Editing an antibody against a putative dehydratase

A glutamate juts from a helix of the target, a putative pterin-4-alpha-carbinolamine dehydratase from Planctomycetota, with an aspartate to one side and several threonines to the other. The binder facing it is an antibody Fv. All structures and binding outcomes here are computed rather than measured.

Target: MAKKPTRPAAGSGPSKAAAAPSAPTSAGGNHAPVISDAEIETRLTTMPEWGHVGEALQRTFIFPDFVKAMTFVDRVAEEAEKAQHHPDILIRYNKVTMTLSTHDSGGITQKDFDLAQAMDRLA

Starting design: VH: QVQLVQSGAEVKKPGASVKVSCKASGYTFTERPMNWMRQAPGQGLEWMGWILLSSGKPTYADKFQGRVTFTLDTSISTAYMELSRLRSDDTAVYYCARLKLGKGLFYYWGQGTLVTVSS VL: DVVMTQSPLSLPVTLGQPASISCRSSQSLLASNGLNALHWYLQKPGQSPQLLIYLASKRESGVPDRFSGSGSGTDFTLKISRVEAEDVGVYYCMQVLQLPLTFGQGTKLEIK

HC and LC mark the binder's heavy and light chains, and unmarked residues belong to the target. Numbering is sequential along each chain. Each variant is made from the template, the best design so far.

1. Problem: HC G102L/L105V and LC V96S replace HC Gly102, which grazes Pro48, HC Leu105, which rests on it, and LC Val96, which holds Thr45 by packing and a backbone hydrogen bond. How does affinity compare with the template's? Solution: It is predicted to be lower, and no reliable pose emerges. The smaller valine and serine may weaken packing, though the edits cannot be separated.

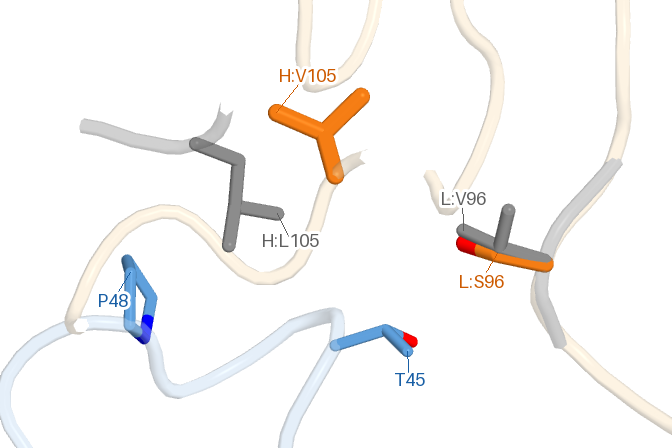
LC V96S and HC L105V are laid onto the earlier pose near Thr45 and Pro48, with old side chains gray, new ones orange and target residues blue. In every panel, a dashed line is a polar contact in that particular model; the description keeps to bonds found in a majority of the models.

2. Problem: HC Trp50 lies against Glu41 and Thr42, HC Leu105 meets Pro48, and LC Leu99 brushes Thr42. Is binding enhanced by HC W50Y/L105F with LC L99Y? Solution: No, predicted binding is diminished, and the pose is uncertain. Tyrosine may cover the helix less well than tryptophan, or the other new rings may crowd it.

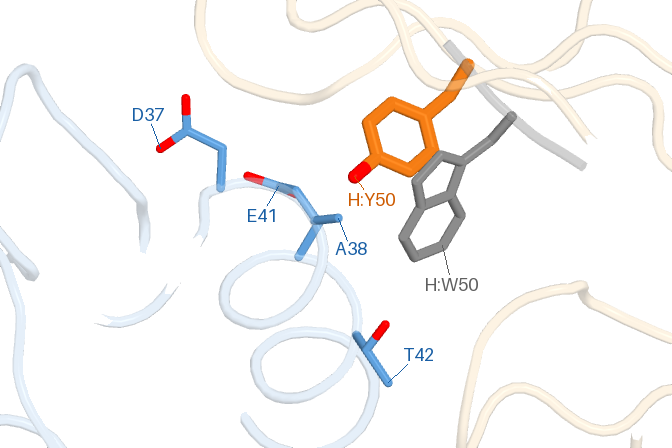
HC W50Y is shown with Asp37, Ala38, Glu41 and Thr42.

3. Problem: HC Leu52 sits against Asp37, while HC Lys100 has no stable contact. Should HC L52I/K100Q bind worse than the template? Solution: No, it is predicted to bind better and becomes the template. In a shifted pose, HC Ile52 reaches both Asp37 and Glu41, HC Gln100 grazes Thr45, and HC Lys57 gains a salt bridge to Asp37. Either edit may help seat the antibody against the helix.

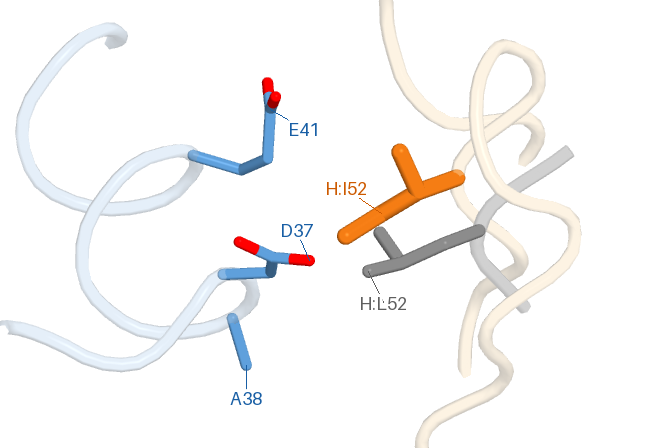
HC L52I is shown with Asp37, Ala38 and Glu41.

4. Problem: HC Pro33 rests on Glu41, and HC Ile52 on Asp37 and Glu41. If the binder carried HC P33K/I52L, would binding get stronger? Solution: No, it is expected to weaken. HC Lys33 forms a salt bridge with Glu41, but the pose moves, HC Leu52 keeps only Glu41, and HC Trp50 loses Thr42. The lost packing may outweigh the new charge pair.

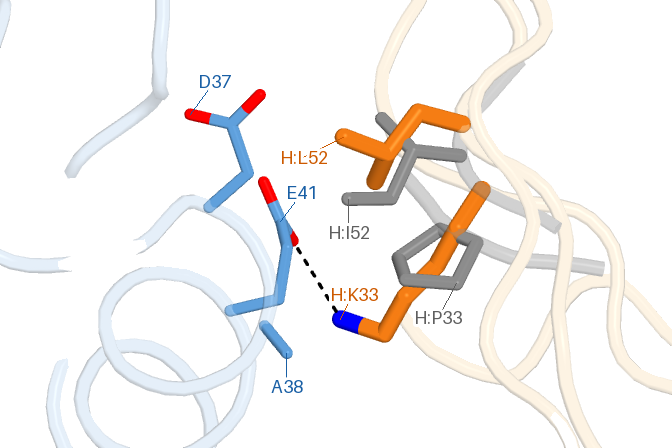
HC P33K/I52L is shown with Asp37, Ala38 and Glu41.

5. Problem: HC Arg32 forms a salt bridge with Glu41, HC Ile52 contacts Asp37 and Glu41, and HC Gln100 skims Thr45. Does HC R32Y/I52H/Q100K gain or lose affinity? Solution: It loses heavily in the prediction, with no dependable pose. Removing a positive charge while disturbing the packing on these acidic residues is a plausible cause.

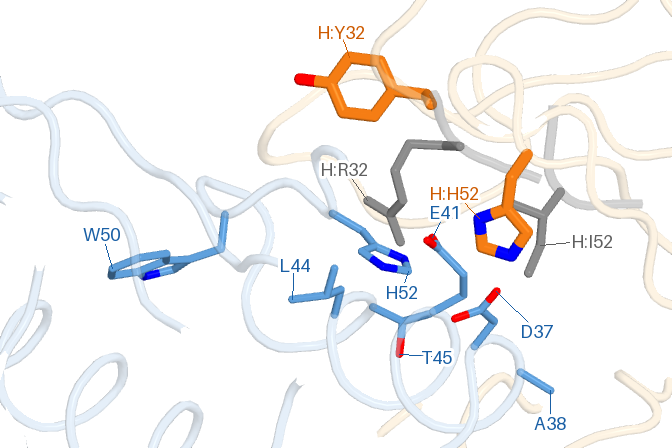
HC R32Y/I52H is shown with Asp37, Ala38, Glu41, Leu44, Thr45, Trp50 and His52 of the target.

6. Problem: HC Gln100 lightly touches Thr45, while LC Leu35 and LC Leu55 press on Thr46. Does HC Q100Y with LC L35N/L55N disrupt association? Solution: Yes, modelled association is severely disrupted, and no clear pose remains. Short, polar asparagines probably cover the threonine's methyl group poorly, though the bulky tyrosine may contribute.

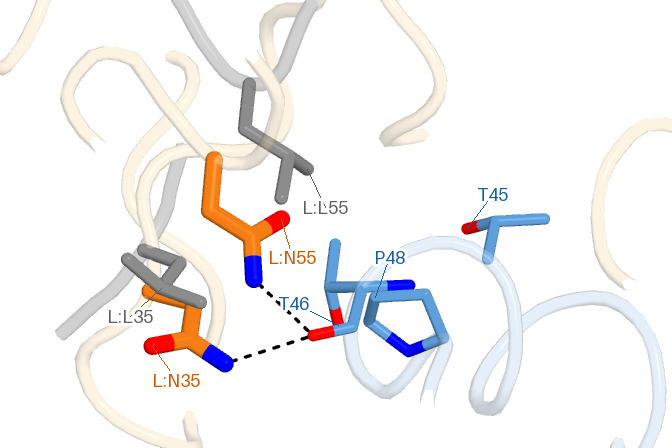
LC L35N/L55N is shown with Thr45, Thr46 and Pro48.

7. Problem: HC Ser55 just reaches Asp37, and HC Leu101 just reaches Pro48. How would a version differing only by HC S55K/L101P compare? Solution: It has higher predicted affinity and becomes the template. The pose adjusts, with HC Lys55 lying along Asp37 and forming salt bridges to it and Glu55, while HC Pro101 settles on Thr45. Lysine's reach and charge seem suited to this acidic pair, and proline may stiffen its loop.

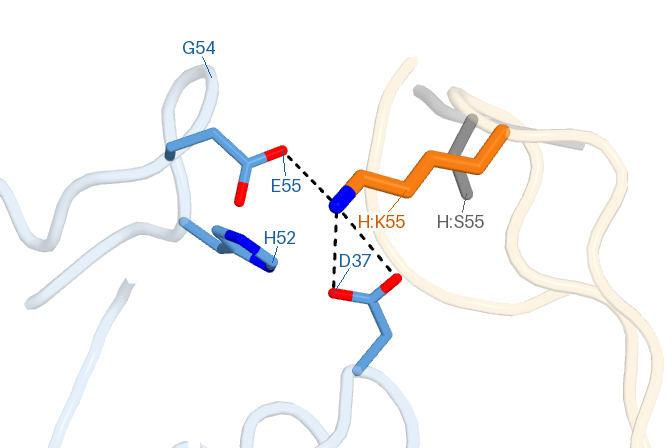
HC S55K is shown with Asp37, His52, Gly54 and Glu55.

8. Problem: HC Glu31 brushes His52 and Val53, and LC Asn33 hydrogen-bonds to the Thr46 backbone. Is binding enhanced by HC E31G with LC N33D? Solution: No, predicted binding is greatly diminished. HC Gly31 still grazes His52, LC Asp33 hydrogen-bonds to Thr46 and meets Gln117, and HC Gln100 gains a hydrogen bond to the Pro48 backbone. These contacts do not explain the drop.

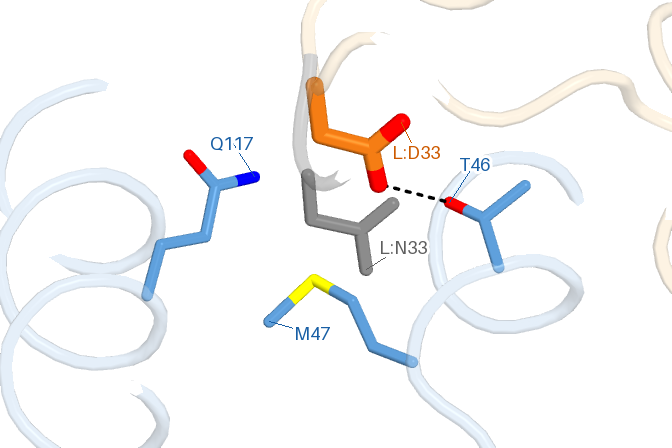
LC N33D is shown with Thr46, Met47 and Gln117.

9. Problem: HC Ile52 covers Asp37 and Glu41, while LC Asn33 bonds to the Thr46 backbone. Should HC I52Y with LC N33Q bind worse? Solution: Yes, it is predicted to bind far worse and cannot be placed reliably. Both side chains grow, so either may overfill its space.

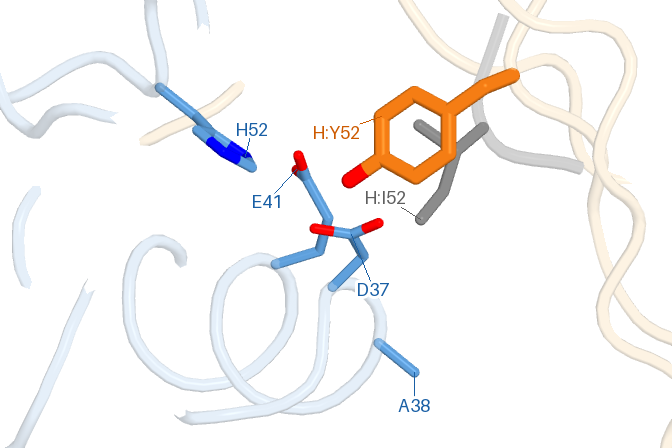
HC I52Y is laid onto the earlier pose near Asp37, Ala38, Glu41 and His52.

10. Problem: HC Lys55 pairs with Asp37 and Glu55, and HC Pro101 leans on Thr45. Would HC K55H/P101L strengthen binding? Solution: No, computed binding weakens sharply. HC His55 only skims Asp37 and Gly54, HC Leu101 rests on Pro48, and LC Leu35 loses Thr46. Histidine is shorter and mostly uncharged, so the missing salt bridges probably account for some of the loss.

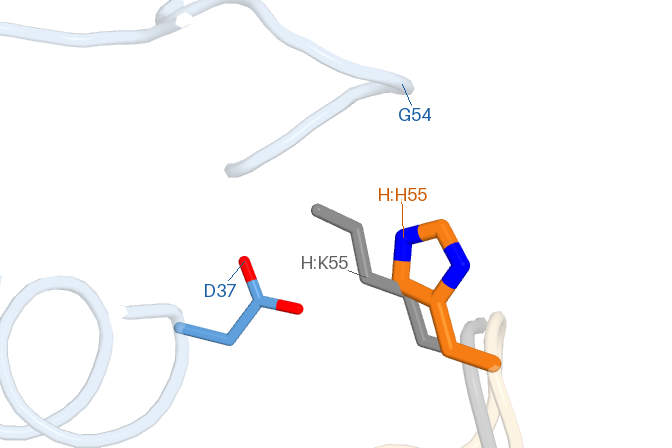
HC K55H is shown with Asp37 and Gly54, the old binder laid onto the new pose.

11. Problem: HC Gly102 grazes Pro48, LC Leu35 sits on Thr46, and LC Leu101 has no consistent contact. Does HC G102P with LC L35K/L101F gain or lose affinity? Solution: It gains predicted affinity and becomes the template. HC Pro102 makes no lasting contact, LC Lys35 stays against Thr46, and LC Phe101 brushes Thr42 and Thr45. These small changes leave the gain unexplained, though a stiffer loop could help.

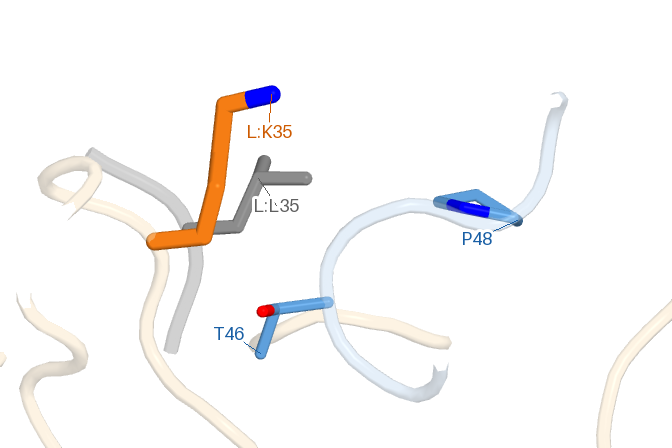
LC L35K is shown with Thr46 and Pro48.

12. Problem: HC Pro33 rests on Glu41, while HC Lys55 engages Asp37, Glu55 and the Gly54 backbone. Does HC P33N/K55P disrupt association? Solution: Yes, modelled association suffers. HC Asn33 hydrogen-bonds to Glu41, but HC Pro55 hardly reaches Asp37. The new bond probably cannot replace lysine's charge pairing.

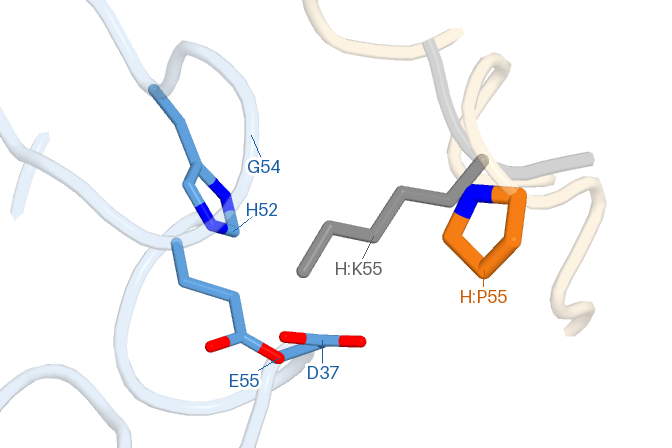
HC K55P is shown with Asp37, His52, Gly54 and Glu55.

13. Problem: HC Pro33 contacts Glu41, and LC Asn33 bonds to the Thr46 backbone and meets Gln117. How does affinity compare after HC P33H with LC N33T? Solution: It is predicted to be lower. HC His33 keeps Glu41, while LC Thr33 hydrogen-bonds to Thr46 and nestles against it, Met47 and Gln117. The contacts offer no clear cause, though proline's rigidity or asparagine's bond to the backbone may matter.

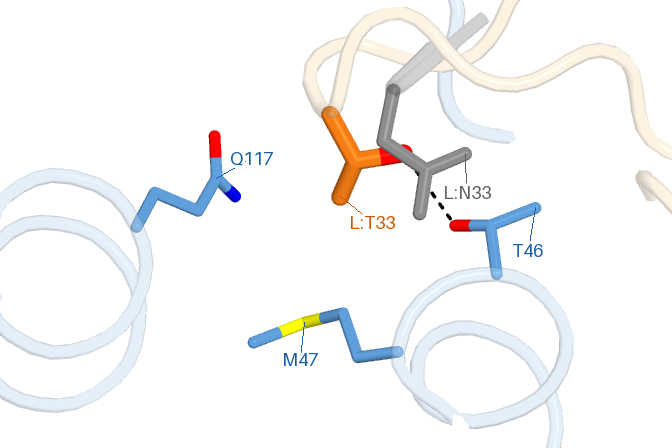
LC N33T is shown with Thr46, Met47 and Gln117.

14. Problem: HC Lys55 holds Asp37, Gly54 and Glu55, and LC Leu99 skims Thr42. Is binding enhanced by HC K55N with LC L99N? Solution: No, predicted binding is diminished. HC Asn55 hydrogen-bonds to Asp37, and LC Asn99 finds no regular partner. New packing of HC Arg32 on Leu44 and LC Phe101 on Thr45 apparently fails to offset the lost salt bridges.

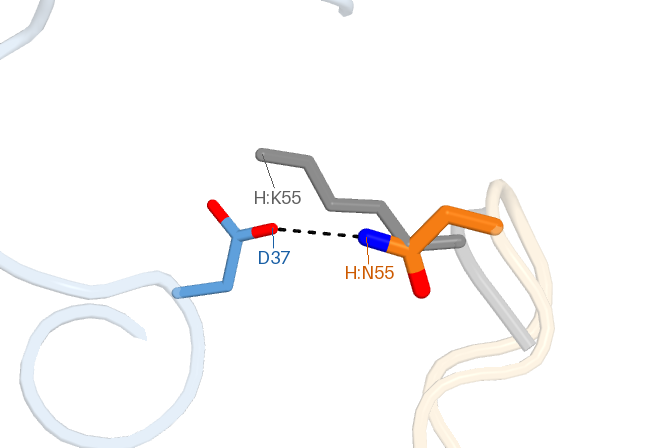
HC K55N is shown with Asp37, the old binder laid onto the new pose.

The best design is variant 11, which carries HC L52I/S55K/K100Q/L101P/G102P and LC L35K/L101F. It is predicted to bind far better than the start, with a confidently modelled interface.

Final design: VH: QVQLVQSGAEVKKPGASVKVSCKASGYTFTERPMNWMRQAPGQGLEWMGWIILSKGKPTYADKFQGRVTFTLDTSISTAYMELSRLRSDDTAVYYCARLQPPKGLFYYWGQGTLVTVSS VL: DVVMTQSPLSLPVTLGQPASISCRSSQSLLASNGKNALHWYLQKPGQSPQLLIYLASKRESGVPDRFSGSGSGTDFTLKISRVEAEDVGVYYCMQVLQLPFTFGQGTKLEIK

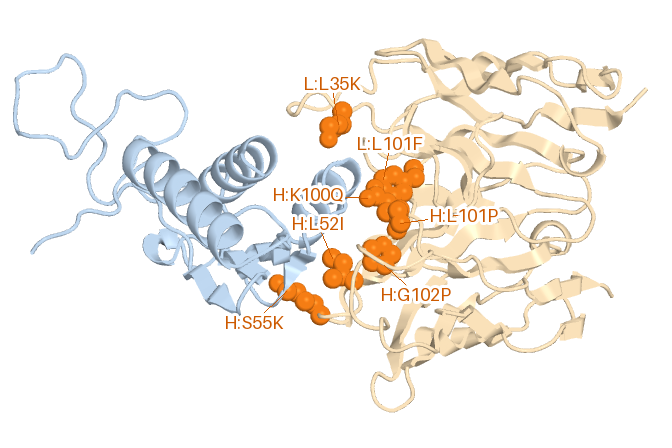
The final complex shows the target in pale blue and the binder in pale orange, with side chains that differ from the start as orange spheres.

The predictions favor long, positive side chains at the acidic patch: HC Lys55 pairs with Asp37 and Glu55, and HC Lys57 with Asp37. Along the helix they favor nonpolar packing, with HC Pro33, HC Trp50 and HC Ile52 gathered around Glu41. HC Arg32 ends up hydrogen-bonded to the target's backbone at Pro48 and Trp50.

Around the threonines, the favored design combines packing with hydrogen bonds that involve the backbone. HC Gln100 and LC Val96 hold Thr45, LC Asn33 bonds to Thr46, and the carbon chains of LC Lys35 and LC Leu55 cover that same residue.

The predictions argue against aromatic rings at HC position 52, shorter neutral replacements for HC Lys55, asparagines at LC positions 35 and 55, and replacing HC Pro33 or LC Asn33. Every variant combines edits, so each preference is an inference. A new salt bridge or hydrogen bond does not ensure better predicted binding when existing contacts are lost along the way.